Student: The target is an Imm50 family immunity protein from Streptomyces: MSASDWPELLTDPGAVTDLFAAAPDLADCGLFYLHVDDRETGVVTLGFELDRLPDHPLPEWTEKGLNAFEMFLSFTGVSDLRIDGWTFAPKDVVALERDPDGGMRVRISGPGECVAFGARAAGLVKAKAYLASRGE

The starting nanobody, numbered sequentially along its chain, is: QVQLQESGGGLVEAGGSLRLSCLGSGLTDRIHRMGWFRQAPGKEREFVASIRLNGGRTNYADSVKGRFTISRDNAKNTVYLQMSSLKPEDTAVYYCAGDEFPGDDVWGQGTQVTVSS

Modelled complex:
Amino acid sequence: MSASDWPELLTDPGAVTDLFAAAPDLADCGLFYLHVDDRETGVVTLGFELDRLPDHPLPEWTEKGLNAFEMFLSFTGVSDLRIDGWTFAPKDVVALERDPDGGMRVRISGPGECVAFGARAAGLVKAKAYLASRGE
Amino acid sequence: QVQLQESGGGLVEAGGSLRLSCLGSGLTDRIHRMGWFRQAPGKEREFVASIRLNGGRTNYADSVKGRFTISRDNAKNTVYLQMSSLKPEDTAVYYCAGDEFPGDDVWGQGTQVTVSS
């Protein structure tokens, strides 16, 4: 599976493909948010940021001069969650792969870090453009 | 439910300083960024500064870089905006905001800053 094919695993791939001509490699995004909710069914939410707008931004984002983008992917029906080291440093791998049984496996890894879990479904649940500082 | 309350606004002469505070109550683990926006009469609300609640990364509008500093005190659930070298064009109502996932953004009531020449 190529690094740009991950939207195919979402319940609604159009939520991403309407914004991107080719989906970004998630390992090239800043992974800034991890939330685990286990109250009824397991839910993991990952937040990714880009230092650019998507390819097909909403017109108001361009009109307001926004230059950065964040998106949140929520995974439901989570099983076998392992967290073995976590920082907000860049990741080497962020991979979503279809399981033989119809679900999916998520793996996030970097030096001394690994998060892995199974999920029944995934979706883009929030996307937002914003203004990030222009540094030197 | 998250509620935000700003304080510290007032009247100050050009070149002066003010420190705005934003006290959060009912904050949840779903707020990932807090910041300040401002709105002058007859203008659209504009971004001023923000800070991520994990990692502390800050962002500033170009118009305030080098003059304003955003910071936070998690023990007090408070975000600050230290404003210095104030100019008449900084006159506005300043709003504290929090980005909550998955819900809508949360806004305070605003505090007036007036900079006289």

Tutor: All structures and binding outcomes here are computed predictions, with no experiment behind them.

Student: How does R52G alter the way the binder recognises the target?

Tutor: Predicted recognition worsens. In the binder's CDR2, R52 forms salt bridges with target E49 and E70, hydrogen-bonds to Y130 and rests against F32. Glycine has no side chain to do any of this, and the mutant cannot be placed reliably on the target.

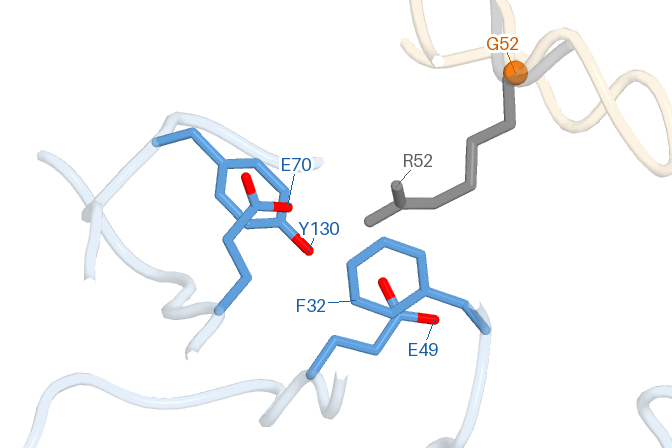
R52G is overlaid on the earlier design's pose, with the old side chain gray, the new residue orange and target F32, E49, E70 and Y130 blue. Only one of the repeated predictions is pictured each time, with dashes for its possible hydrogen bonds; the text goes by what most predictions agree on, which may be fewer bonds.

Student: Which binds more strongly, N59L or the current lead?

Tutor: The lead, still the starting design, is predicted to. Its CDR2 residue N59 lies against target A132 and S133 and hydrogen-bonds to S133. Leucine leaves the binding pose uncertain, perhaps because a branched, greasy side chain fits poorly against this loop.

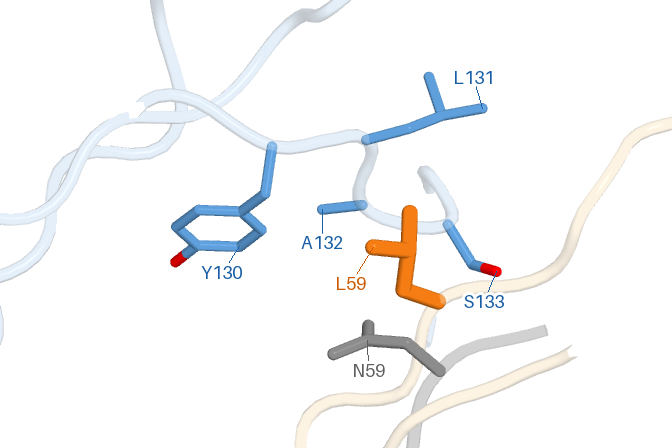
N59L is shown with target Y130, L131, A132 and S133.

Student: How does R52H compare with the current lead?

Tutor: It is predicted to underperform, and no dependable pose emerges. Histidine is shorter than arginine and mostly neutral, so it probably cannot replace the salt bridges to target E49 and E70.

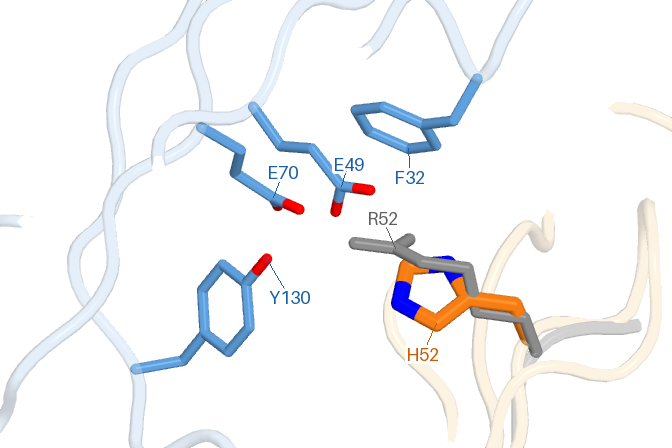
R52H is shown with target F32, E49, E70 and Y130.

Student: What is the expected outcome of R33W?

Tutor: Diminished binding is expected. In CDR1, R33 pairs with target E70 and leans on Y130, though it sits near the like-charged K128. Tryptophan gives no trustworthy pose, suggesting that lost charge or added bulk outweighs any relief from repulsion.

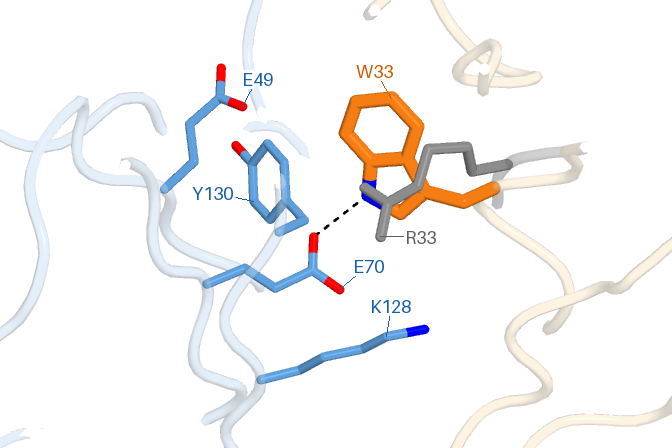
R33W appears beside target E49, E70, K128 and Y130.

Student: Would R52D disrupt binding?

Tutor: Yes, predicted binding is disrupted, and the binder's placement becomes uncertain. Aspartate would bring a negative charge toward target E49 and E70, plausibly turning attraction into repulsion.

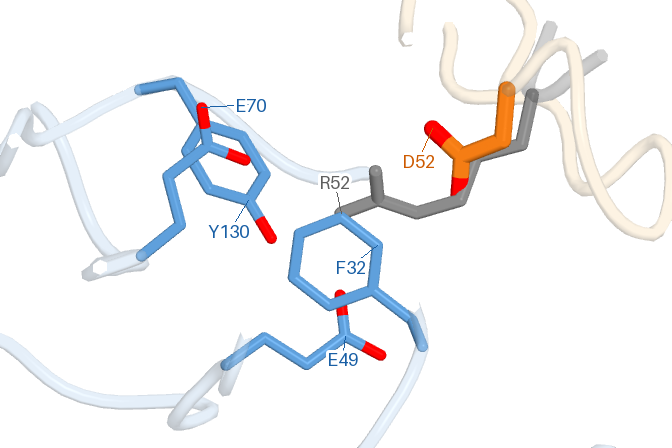
R52D is shown with target F32, E49, E70 and Y130.

Student: How does R30G alter recognition?

Tutor: Predicted recognition is essentially unchanged, so the lead keeps R30. This CDR1 arginine forms a salt bridge with target D37 but also lies near the positive R39, whereas glycine only grazes target Y33. Losing an attraction and a repulsion together may roughly cancel out.

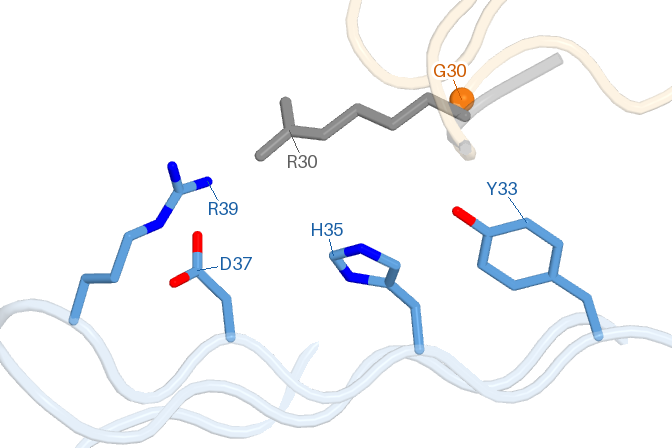
R30G appears beside target Y33, H35, D37 and R39.

Student: How does N59G rank against the current lead?

Tutor: They look equivalent in the predictions, and N59 stays. Glycine gives up the hydrogen bonds to target S133 and just brushes that loop, while binder H32 loses its contact with target Y33. However, binder T58 gains a backbone-to-backbone hydrogen bond with S133, which may compensate. Leucine's trouble was therefore probably more than lost hydrogen bonds.

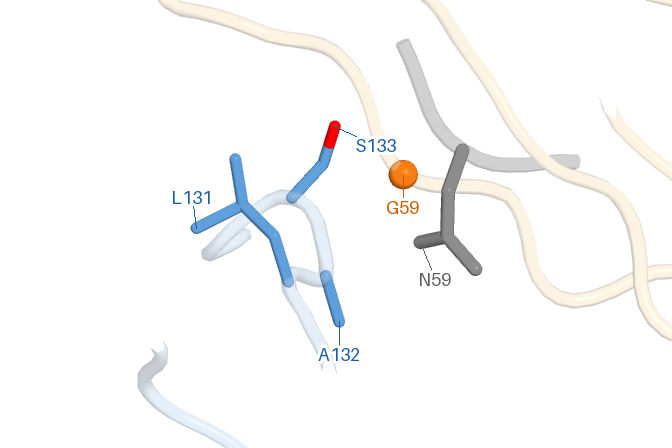
N59G is shown with target L131, A132 and S133.

Student: How does N54Q affect the binder?

Tutor: It is predicted to outperform the lead by a wide margin, and becomes the current lead. In CDR2, N54 touches only target F88. Glutamine keeps that contact, adds one with Y33 and hydrogen-bonds to the backbone of L34. One extra methylene apparently lets the same amide group reach the target strand.

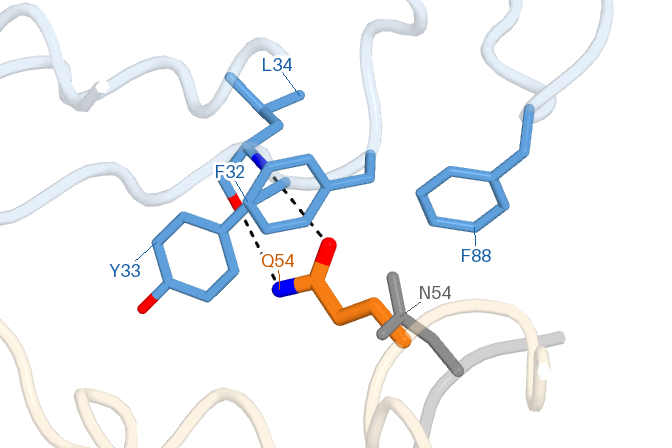
N54Q appears among target F32, Y33, L34 and F88.

Student: What is expected from N59K together with D105Y?

Tutor: Predicted binding diminishes, so neither is kept. Lysine trades the hydrogen bond to target S133's backbone for a salt bridge with D51 and contact with Y130. In CDR3, D105 loses its salt bridge to target K128, which tyrosine hardly reaches. Binder K65 also loses its hydrogen bond to target R134's backbone. Either change could be responsible, but a new salt bridge clearly guarantees nothing.

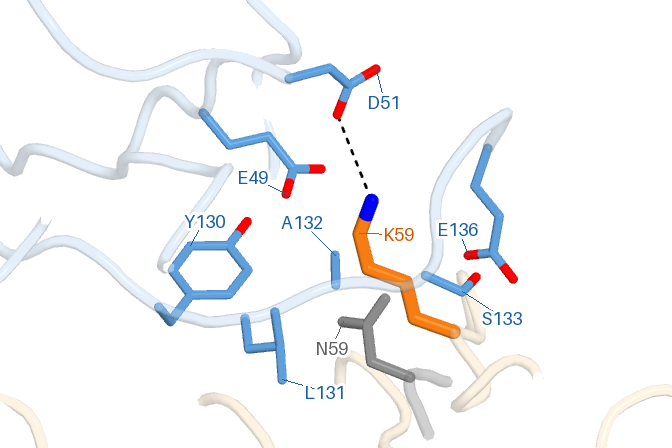
N59K is shown with nearby target residues, including D51, Y130, A132 and S133.

Student: Would R52Y with E100G disrupt binding?

Tutor: Yes, modelled binding weakens. Tyrosine still touches target F32 and hydrogen-bonds to E49 and Y130, but arginine's salt bridges are gone. CDR3 position 100 holds target K126 through its own backbone, and glycine preserves that bond. This points toward R52Y, though this mutant cannot separate the two changes.

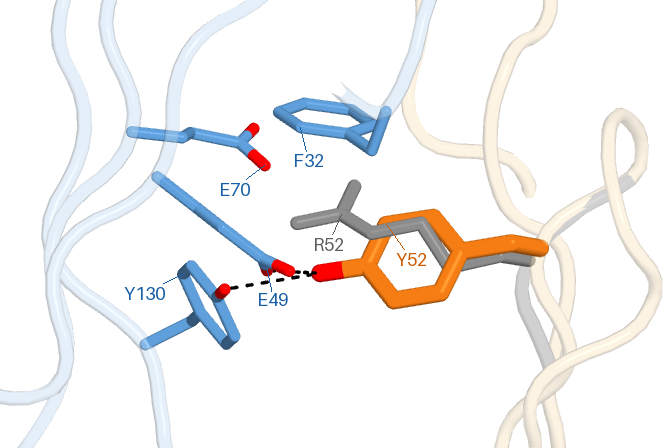
R52Y is shown with target F32, E49, E70 and Y130.

Student: How does F101Y alter recognition?

Tutor: Predicted recognition improves, and the change joins Q54 in the current lead. In CDR3, F101 nestles against target Y33, T45, F72 and K126. Tyrosine retains all of that and adds hydrogen bonds to Y33 and H35. The site seems to suit an aromatic ring with a polar tip.

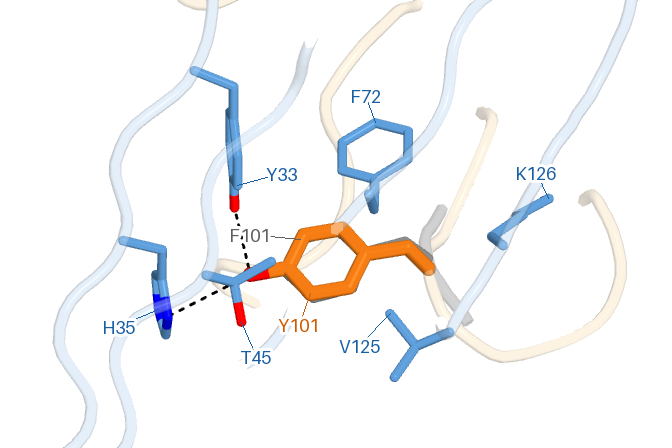
F101Y appears among target Y33, H35, T45, F72, V125 and K126.

Student: Which binds more strongly, D29P or the current lead?

Tutor: Neither, by prediction, so the lead stands. In CDR1, D29 hydrogen-bonds to target H35. Proline loses that bond but keeps the packing against H35 and the backbone hydrogen bond to target Y33. Elsewhere, binder K65 gains a salt bridge with target E136. The aspartate's charge looks dispensable.

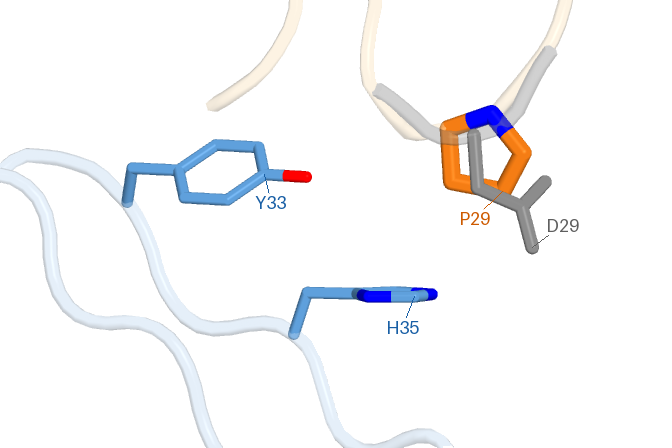
D29P is shown with target Y33 and H35.

Student: How does Y101N compare with the current lead?

Tutor: It is predicted to underperform. Of tyrosine's contacts, asparagine retains only target F72, and binder D29 also loses its backbone bond to target Y33 and its packing against H35. Polarity alone seems insufficient without a ring to fill the space.

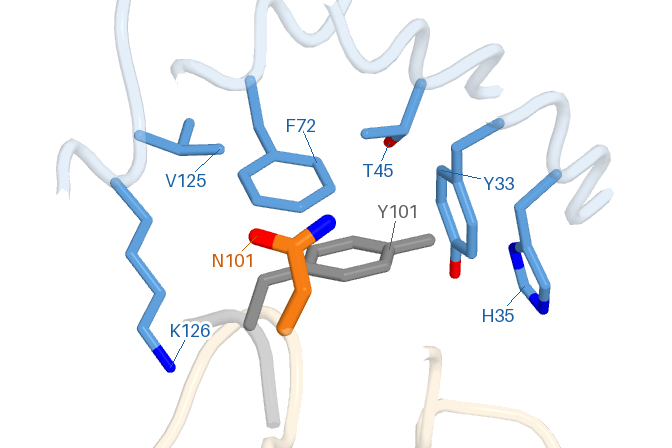
Y101N appears among target Y33, H35, T45, F72, V125 and K126.

Student: What is the expected outcome of D29P with G55T?

Tutor: Improved binding is expected, and both changes enter the current lead. Proline again loses only the hydrogen bond to target H35. In CDR2, G55 scarcely meets target F88, whereas threonine sits against both F32 and F88. Since D29P alone makes little difference to the same lead, the gain probably comes from threonine covering these aromatic side chains.

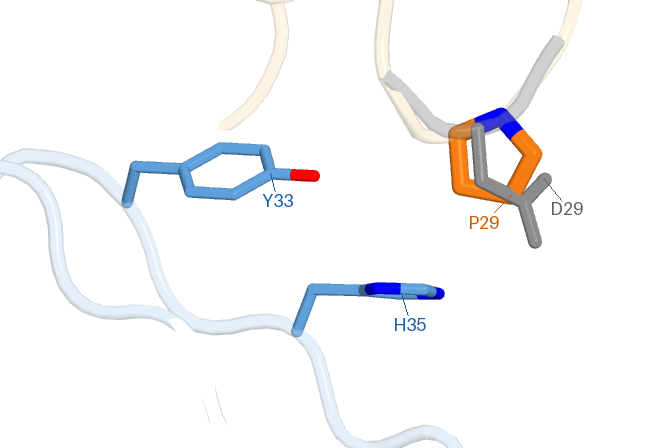
D29P appears beside target Y33 and H35.

Student: Would R52L disrupt binding?

Tutor: Yes, predicted binding suffers. Leucine keeps the contact with target F32 but offers nothing polar to E49, E70 or Y130. Binder H32 gains a hydrogen bond to target E70, while binder G103 loses its backbone bond to target K126. Hydrophobic contact seems to be only part of arginine's job.

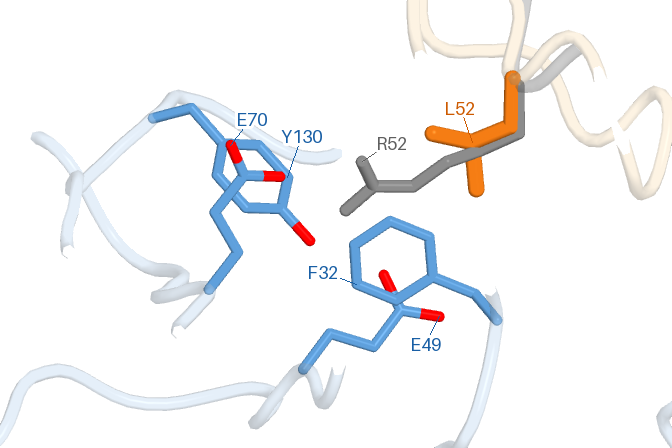
R52L is shown with target F32, E49, E70 and Y130.

Student: How does R52Y alone alter recognition?

Tutor: Predicted recognition worsens sharply. Tyrosine lies against target F32 and E49 and hydrogen-bonds to E49, E70 and Y130, so it meets all of arginine's partners. What it lacks is the salt bridges, which suggests that this acidic patch needs a positive charge and that neutral hydrogen bonds are a poor substitute.

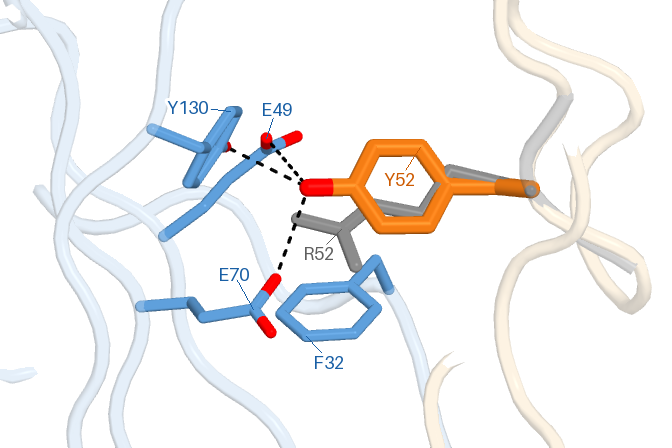
R52Y appears among target F32, E49, E70 and Y130.

Student: How does R57H rank against the current lead?

Tutor: Their predicted binding is about equal, and R57 stays. This CDR2 arginine forms a salt bridge with target E49, while histidine makes no lasting contact. The contacts do not explain why that loss costs so little, though binder R52 may already satisfy E49.

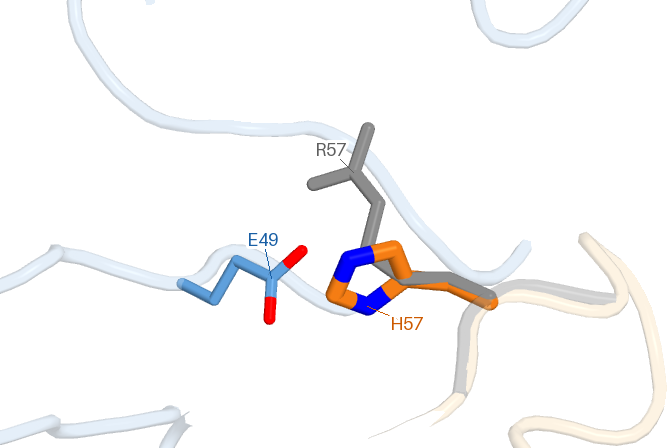
R57H is shown with target E49.

Student: Which design is best overall?

Tutor: The one carrying D29P, N54Q, G55T and F101Y. It is predicted to bind far better than the start, with a confidently modelled interface: QVQLQESGGGLVEAGGSLRLSCLGSGLTPRIHRMGWFRQAPGKEREFVASIRLQTGRTNYADSVKGRFTISRDNAKNTVYLQMSSLKPEDTAVYYCAGDEYPGDDVWGQGTQVTVSS

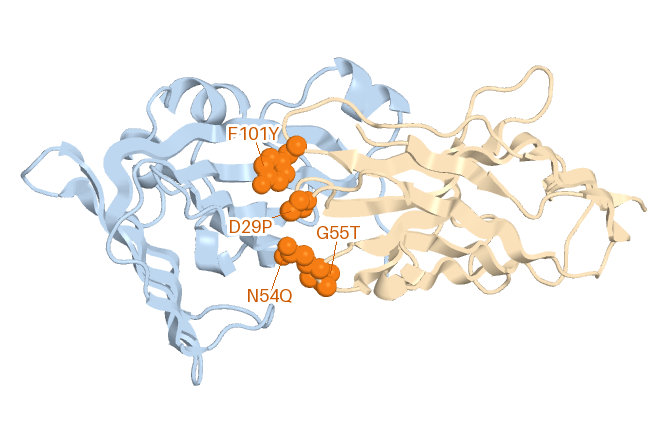
The final complex has the target in pale blue and the binder in pale orange, with side chains that differ from the start as orange spheres.

Student: What does this target want from a binder?

Tutor: The predictions favor arginine at binder position 52, facing target E49 and E70, and probably at 33, where only tryptophan is compared. Around the target's aromatic residues, they favor glutamine at 54 to reach the L34 backbone, tyrosine at 101 to combine packing with hydrogen bonds, and probably threonine at 55 to cover F32 and F88.

The binder tolerates proline at 29, glycine at 30 or 59 and histidine at 57, so not every salt bridge or hydrogen bond matters equally. The predictions argue against neutral or acidic residues at 52, tryptophan at 33, a small polar replacement for the ring at 101, leucine at 59, and the pairing of N59K with D105Y.